Our target is RPB6, a subunit of RNA polymerase II from Giardia: MNQKDTSRTASLVVETGKPTGRERPRPADVRRTPPYLTRYEQARVLGARAYQLSMGAATTLTSVEKGGHLDPLVLARRELDNGDIPIIIRRYLPDGTYEDWSVPELQVIN

Our starting binder is a nanobody: QVQLVESGGGLVQAEGSLRLSCLVSGDVDILDVAGWYRQAPGKQREFVARIFDSGSTKYADSVRGRFTISKDNSKKTLYLQMGSLQPEDTAVYYCRLLYNTAYWGQGTQVTVSS

This is the structural model for those sequences.
Amino acid sequence: MNQKDTSRTASLVVETGKPTGRERPRPADVRRTPPYLTRYEQARVLGARAYQLSMGAATTLTSVEKGGHLDPLVLARRELDNGDIPIIIRRYLPDGTYEDWSVPELQVIN
Amino acid sequence: QVQLVESGGGLVQAEGSLRLSCLVSGDVDILDVAGWYRQAPGKQREFVARIFDSGSTKYADSVRGRFTISKDNSKKTLYLQMGSLQPEDTAVYYCRLLYNTAYWGQGTQVTVSS
Repeated sequence: MNQKDTSRTASLVVETGKPTGRERPRPADVRRTPPYLTRYEQARVLGARAYQLSMGAATTLTSVEKGGHLDPLVLARRELDNGDIPIIIRRYLPDGTYEDWSVPELQVIN
Repeated sequence: QVQLVESGGGLVQAEGSLRLSCLVSGDVDILDVAGWYRQAPGKQREFVARIFDSGSTKYADSVRGRFTISKDNSKKTLYLQMGSLQPEDTAVYYCRLLYNTAYWGQGTQVTVSS
């Protein structure tokens, strides 16, 4: 049994909601939560990504997009605006399921 | 190491069709946030299409209705079916995988003759 295959498609999973520890995945084709990144999720994602970048993770920005900036939060914001943060949002639902959304899949609203 | 290799480019007449493939190798489960970009001579690289693990897709307006992105996780392969090709579609086509960072292939030339 290879545990790596159950979550290896995601770099980092950022959880939202209140897990009980027994949740089942909802298949991606039957997800029902809105395809928008909430303000709360946005804050969580930016914090997590800035931390990754501060610890040496490679940015997804090109040299042009990065400019001369080194501030991890500035870089994370630019990655988010490009739709290029490689993070999964996990949304826990009341029915005992959860939905995984790639951050790039979600529409950012301000 | 993640490595992407495109294939399937070539010369085709206008209104023709072509199917591009992108083989992904390395320690990655394929096909979340995977896509195609293109660069015509003298122009900046532009987005063409993107597919997610969910199966949802996004397309540039210039190709919507003519191009179809798809994937096969078991083969670690991303596809772009290009139909109704026009000379304006002439470009080098690159596949891209967004994993812990952005990975790019070397590109494959598509030339559409009138």

We number each chain sequentially, without an antibody numbering scheme. Structures and the direction of every binding change are computed, and no measurement confirms them.

The nanobody starts out over two neighbouring patches. At one, its Val33 and Phe52 rest against the target's helical Pro104, with several hydrogen bonds nearby. At the other, its Arg50 and Arg96 form salt bridges to the target's loop residue Asp84. Each mutant is compared with the parent sequence, meaning the best design so far, and substitutions are always in the binder.

## Mutant 1

We begin with Asp29→Thr in CDR1, Phe52→Asn in CDR2, and Asn100→Leu and Thr101→Leu in CDR3. Asp29 has no stable contact, Phe52 lies against target Pro104 and Glu105, and Asn100 only grazes the surface. Thr101 hydrogen-bonds to the backbone of target Thr59.

Predicted affinity falls sharply, and the model cannot place the binder reliably. Losing an aromatic ring against proline is a plausible cause, though any of the substitutions could contribute.

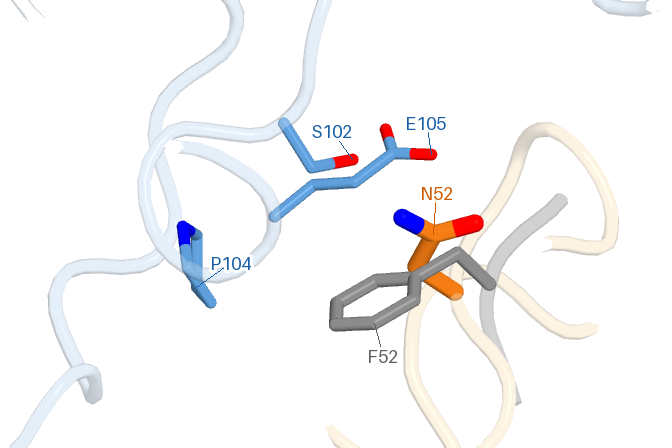
Phe52→Asn, laid onto the parent's pose, with the old side chain gray, the new one orange, and target Ser102, Pro104 and Glu105 blue. Throughout, dashed lines are the polar contacts of just the one model drawn; the discussion ignores those that don't recur across predictions.

## Mutant 2

Next come Asp27→Asn, Asp29→Ser and Val33→Ile in CDR1, with Ser56→Ala in CDR2. Neither aspartate has a lasting contact, Val33 meets target Pro104, and Ser56 hydrogen-bonds to target Glu105.

This mutant scores below the parent sequence. Asn27 and Ser29 find no partner, while Ile33 extends its packing to target Ser102. Alanine has no hydroxyl to offer Glu105, and that lost bond may outweigh the extra packing.

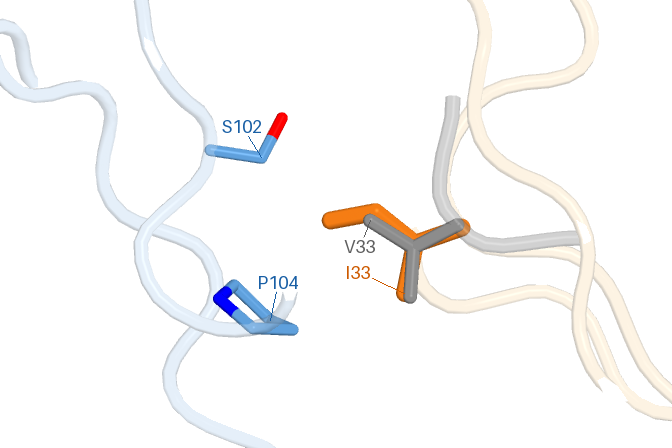
Val33→Ile beside target Ser102 and Pro104.

## Mutant 3

Phe52→Gln replaces the ring on target Pro104 and Glu105, and Arg96→Tyr replaces CDR3's salt bridge partner for target Asp84.

By the model, the mutant is far less likely to bind, and no dependable pose emerges. Removing a nonpolar contact and a charge pair together probably weakens both patches.

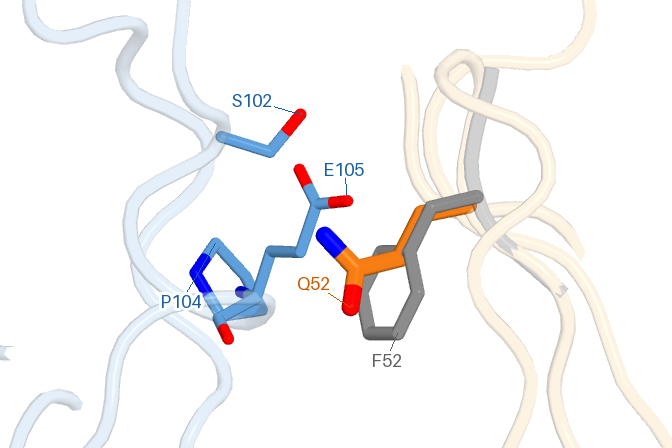
Phe52→Gln, laid onto the parent's pose, near target Ser102, Pro104 and Glu105.

## Mutant 4

Now consider Ile30→Arg in CDR1 and Asn100→Gly. Ile30 has no regular partner, and Asn100 just brushes target Arg49, Ala58 and Pro86.

Predicted affinity rises, and this becomes the parent sequence. Arg30 forms a salt bridge with the target's Asp100, on a strand. The backbone of Gly100 hydrogen-bonds to target Ser11, and binder Asp32 moves its hydrogen bond from target Ser102 to Ser11. The charge pair may help, as may glycine's freedom to approach closely; we cannot separate them.

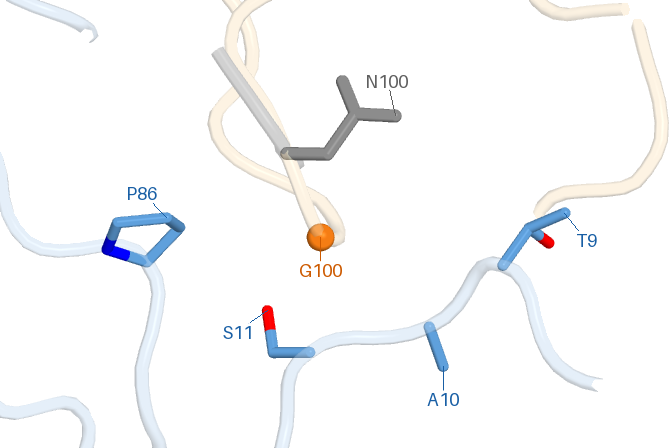
Asn100→Gly with target Thr9, Ala10, Ser11 and Pro86.

## Mutant 5

Here we have Asp27→His and, in CDR3, Leu98→Ile. Asp27 skims target Thr9, and Leu98 sits against target Thr60 and Asp84.

The pair is predicted to be damaging. His27 remains peripheral, while Ile98 trades Asp84 for target Pro86. Binder Arg96 gains a hydrogen bond to the target's Thr60 backbone, but binder Arg50 loses its own to Gly83. Branching closer to the backbone may make isoleucine a poorer fit.

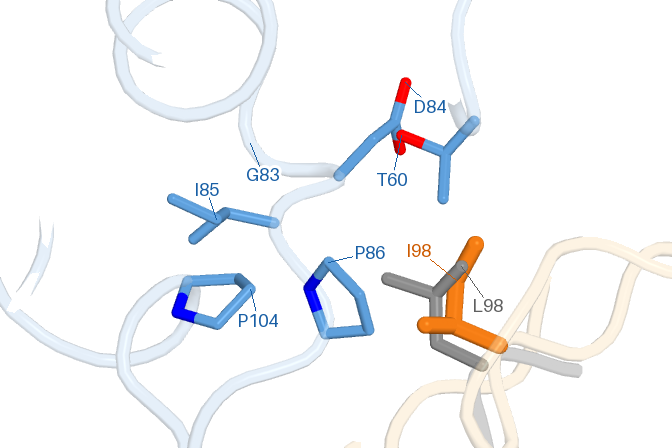
Leu98→Ile among target Thr60, Gly83, Asp84, Ile85, Pro86 and Pro104.

## Mutant 6

Arg50→Lys changes a CDR2 residue bonded to the backbone of target Gly83. With it comes Thr101→Ile, at a position now in slight contact with target Ala58 and Pro86.

Predicted affinity is lower. Yet Lys50 keeps the hydrogen bond and forms a salt bridge with target Asp84, while Ile101 grazes target Thr9. These contacts do not explain the decline.

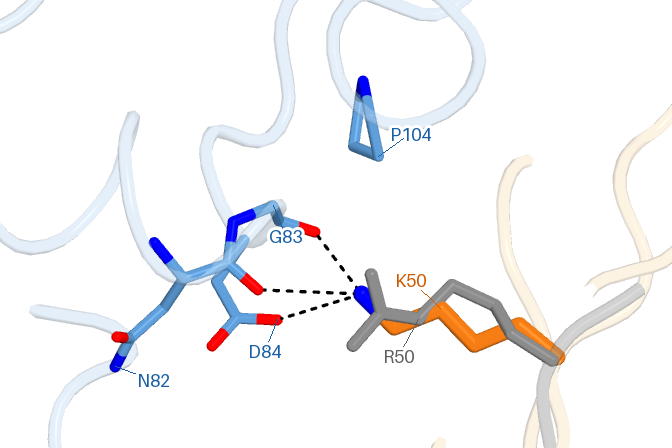
Arg50→Lys near target Asn82, Gly83, Asp84 and Pro104.

## Mutant 7

Take Asp53→Leu in CDR2, where the aspartate has no persistent contact, and Tyr99→Ile in CDR3, where the tyrosine covers target Thr9 and Ala10.

The mutant scores above the parent sequence and replaces it. Leu53 nestles against target Asp100 and Trp101, and its backbone bonds to target Glu105. Ile99 keeps the tyrosine's partners. Binder Val2 now reaches target Thr9 and binder Asp27 pairs with target Arg8, although binder Ser54, Ser56 and Lys58 each lose a hydrogen bond. Leucine plausibly suits a neighbourhood of tryptophan and acids better than aspartate does, but Ile99 may share the credit.

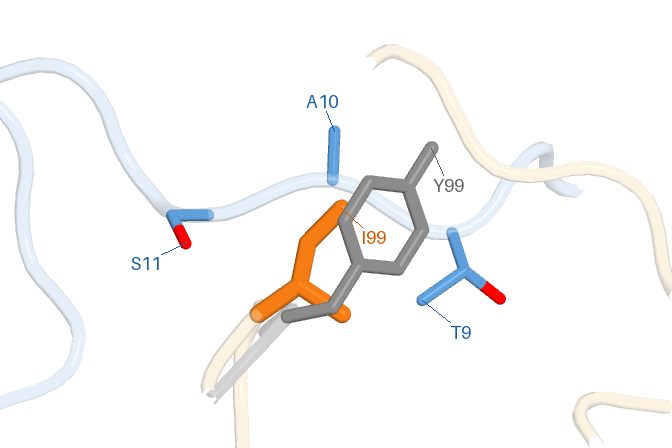
Tyr99→Ile beside target Thr9, Ala10 and Ser11.

## Mutant 8

This mutant combines Asp32→Leu, Val33→Ser, Ser56→Lys and Leu98→Tyr. On the target, Asp32 bonds to Ser11 and touches Ile88, Val33 meets Pro104, Ser56 brushes Glu105, and Leu98 rests on Asp84 and Pro86.

Predicted affinity falls steeply, with no convincing pose. Leucine cannot make the aspartate's hydrogen bond, serine offers less nonpolar surface, and tyrosine may be too bulky. Any of these could be responsible.

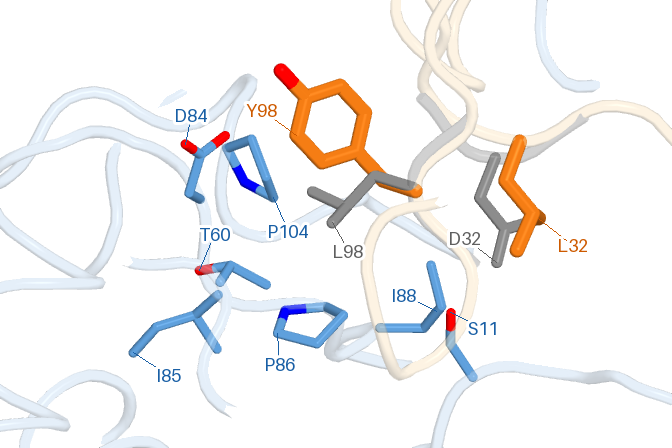
Leu98→Tyr and Asp32→Leu, laid onto the parent's pose, with target Ser11, Asp84, Pro86 and Ile88 among the residues drawn.

## Mutant 9

Leu98→Val shortens the side chain on target Asp84 and Pro86, while Gly100→Pro alters the backbone that bonds to target Ser11.

The result scores far below the parent sequence. The nanobody docks differently, with Val98 against target Glu105 and the Pro100 backbone bonded to target Ser102. Proline's rigidity and valine's shorter reach may both disfavor the earlier arrangement.

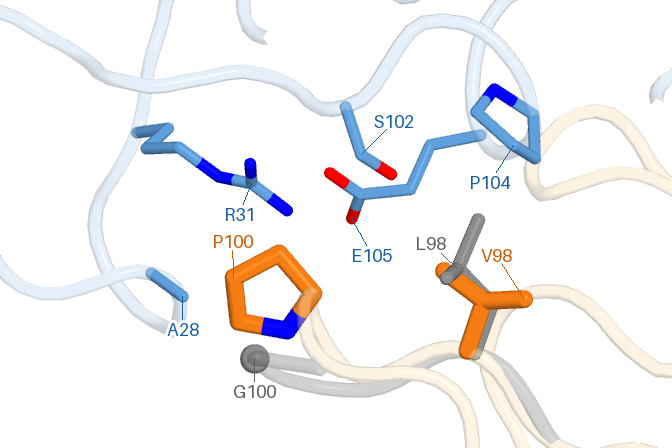
Leu98→Val and Gly100→Pro, with the parent laid onto the mutant's pose, near target Ala28, Arg31, Ser102, Pro104 and Glu105.

## Mutant 10

Phe52→Ser and Arg96→Ala put small side chains in place of the ring on target Pro104 and Glu105 and the charge paired with target Asp84.

Together they are predicted to be severely damaging, and the binder's placement becomes uncertain. As in mutant 3, both patches probably lose support.

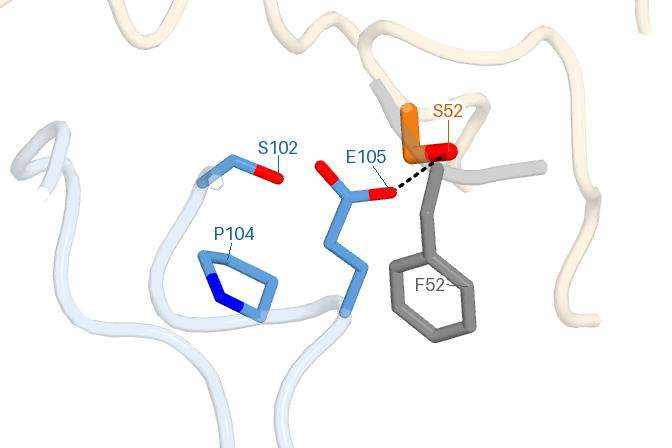
Phe52→Ser near target Ser102, Pro104 and Glu105.

## Mutant 11

We turn to Arg30→Ser with Gly100→Pro. Arg30 pairs with target Asp100, despite the like charge of target Arg90 nearby, and Gly100 bonds to target Ser11.

Predicted affinity is much lower. The pose shifts, Ser30 has no stable partner, and Pro100 lies against target Ala10 and Ser11 without the hydrogen bond. New packing appears elsewhere, but binder Val2 and Asp27 release target Thr9 and Arg8. Losing these contacts along with Arg30's salt bridge likely outweighs the gains.

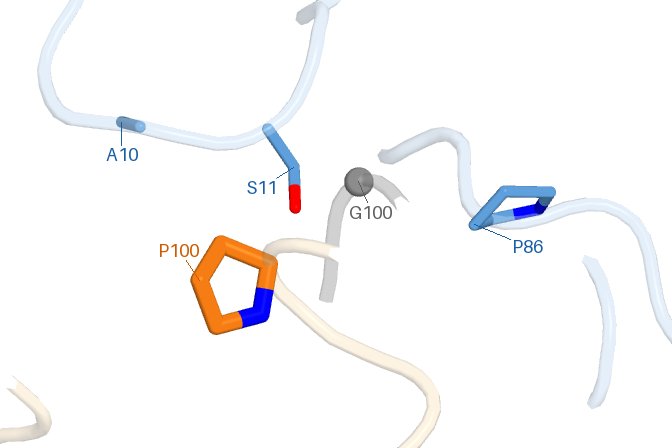
Gly100→Pro with target Ala10, Ser11 and Pro86.

## Mutant 12

Val28→Leu in CDR1 accompanies Arg50→Lys. The Val28 backbone bonds to target Arg8, while Arg50 holds target Gly83 and Asp84.

The pair is predicted to be tolerated, with little change, and the parent sequence stays. Leu28 leans on target Thr9, Lys50 only skims its partners, and binder Asp29 loses its packing on Arg8. Either Arg50's bonds contribute modestly or the leucine compensates.

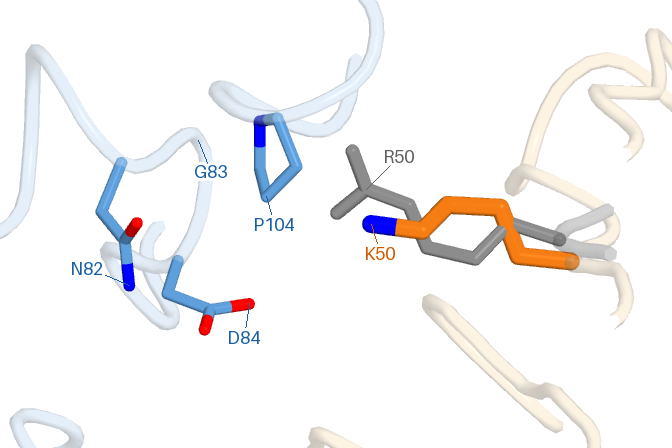
Arg50→Lys beside target Asn82, Gly83, Asp84 and Pro104.

## Mutant 13

The substitutions here are Asp29→Tyr, Phe52→Ile, Ser54→Gly and Gly100→Asn. On the target, Asp29 now pairs with Arg8, Phe52 covers Pro104 and Glu105, Ser54 bonds to Glu105 through backbone and side chain, and Gly100 bonds to Ser11.

The model finds this mutant much less likely to bind. Tyr29 gains a backbone bond to target Thr9 and packs against Ala10, but Ile52 retains only Glu105, and Gly54 and Asn100 make glancing contacts. Among other rearrangements, binder Arg50 loses its salt bridge. Uncovering Pro104 may be part of the cost, suggesting that position 52 needs more than a nonpolar side chain.

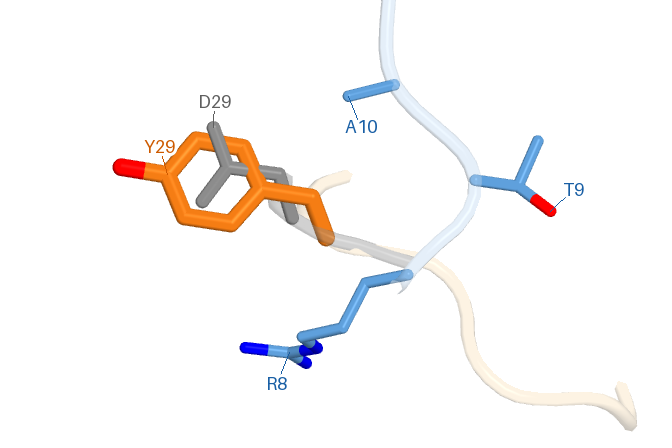
Asp29→Tyr near target Arg8, Thr9 and Ala10.

## Mutant 14

Now we combine Asp32→Thr, Val33→Trp, Phe52→Asp and Ser54→Glu. Asp32 engages target Ser11 and Ile88, and the others gather around target Pro104 and Glu105.

Predicted affinity falls a long way, and the model settles on no clear pose. Two new acids near Glu105 would be expected to repel it, and tryptophan may crowd Pro104.

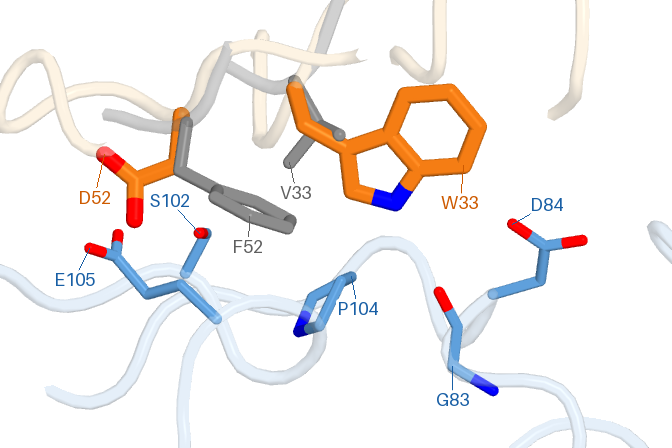
Val33→Trp and Phe52→Asp, laid onto the parent's pose, near target Gly83, Asp84, Ser102, Pro104 and Glu105.

## Mutant 15

Asp27→Glu lengthens a residue that pairs with target Arg8 and shares a backbone bond with Thr9. Leu98→Thr changes the contact with target Asp84 and Pro86.

This design scores far below the parent sequence and lacks a reliable pose. Since glutamate preserves the charge, the smaller, more polar threonine is the likelier cause, though it is not tested alone.

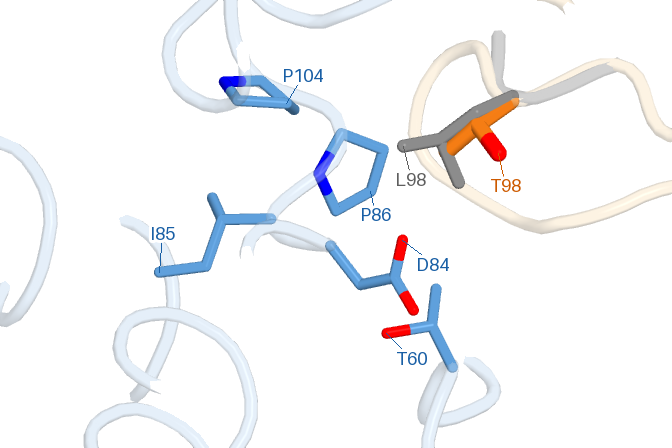
Leu98→Thr, laid onto the parent's pose, among target Thr60, Asp84, Ile85, Pro86 and Pro104.

## Mutant 16

Leu53→Glu and Leu98→Asn replace the leucines lying against target Asp100 and Trp101, and against target Asp84 and Pro86, respectively.

Predicted affinity is far lower, and the docking is unresolved. Both positions probably lose nonpolar packing, and Glu53 would bring a negative charge close to the target's Asp100.

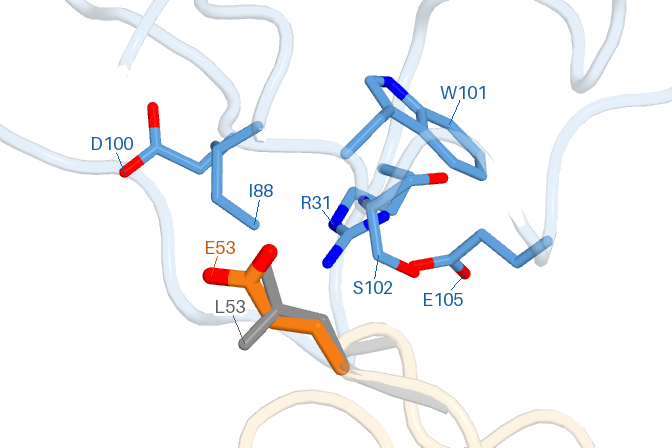
Leu53→Glu, laid onto the parent's pose, with target Arg31, Ile88, Asp100, Trp101, Ser102 and Glu105.

## Mutant 17

Here Asp27→Asn and Asp29→Ser join Asp32→Glu and Ser54→Gly. Asp27 and Asp29 form salt bridges with target Arg8, Asp32 contacts target Ser11 and Ile88, and Ser54 bonds to target Glu105.

The combination is predicted to be advantageous and is carried forward. Both salt bridges disappear, but Asn27 and Ser29 still lie against Arg8, and Asn27 adds a hydrogen bond to the backbone of target Ser7. Glu32 reaches both the side chain and backbone of Ser11, while Gly54 retains the backbone bond to Glu105.

The added hydrogen bonds may be worth more than the lost charge pairs. Asn27 and Ser29 also appear in mutant 2, and Gly54 in mutant 13, so their value may depend on the surrounding sequence.

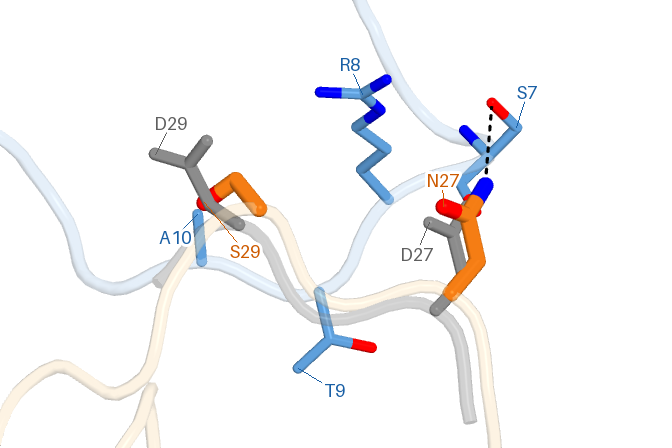
Asp27→Asn and Asp29→Ser along target Ser7, Arg8, Thr9 and Ala10.

## What the predictions favor

Mutant 17 is the best design overall and retains the substitutions of mutants 4 and 7. Its interface is modelled with confidence, and its predicted affinity is far higher than at the start.

Its sequence is: QVQLVESGGGLVQAEGSLRLSCLVSGNVSRLEVAGWYRQAPGKQREFVARIFLGGSTKYADSVRGRFTISKDNSKKTLYLQMGSLQPEDTAVYYCRLLIGTAYWGQGTQVTVSS

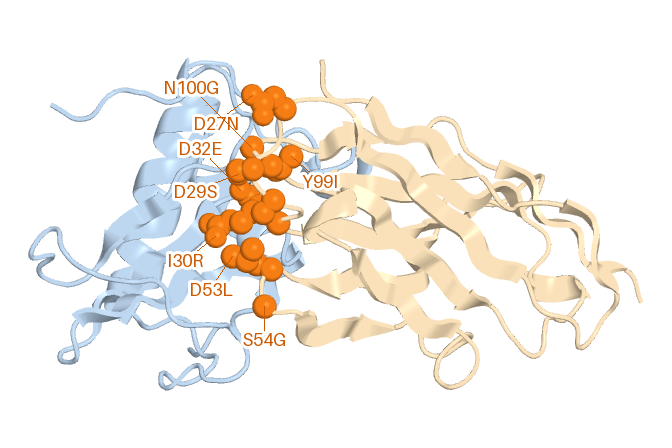
The final complex, with the target pale blue, the binder pale orange, and side chains that differ from the start as orange spheres.

The predictions favor nonpolar packing, with binder Phe52 and Val33 on target Pro104, Leu53 on target Trp101, and Leu98 on target Asp84 and Pro86. Every mutant replacing Phe52 or Leu98 scores lower, although each carries other substitutions too.

They also favor positive charges facing the target's aspartates: binder Arg30 at Asp100, and Arg96 and Arg50 at Asp84, with Arg50 apparently the more negotiable. Along the target's loop from Ser7 to Ser11, they favor hydrogen bonds from binder Asn27, Glu32 and the backbone of a flexible Gly100, with Ile99 packed alongside. Salt bridges to target Arg8 appear dispensable.

On this computed evidence, avoid proline at binder position 100, acids at 52 through 54, loss of the ring at 52, and side chains at 98 that are smaller, bulkier, more polar or differently branched than leucine.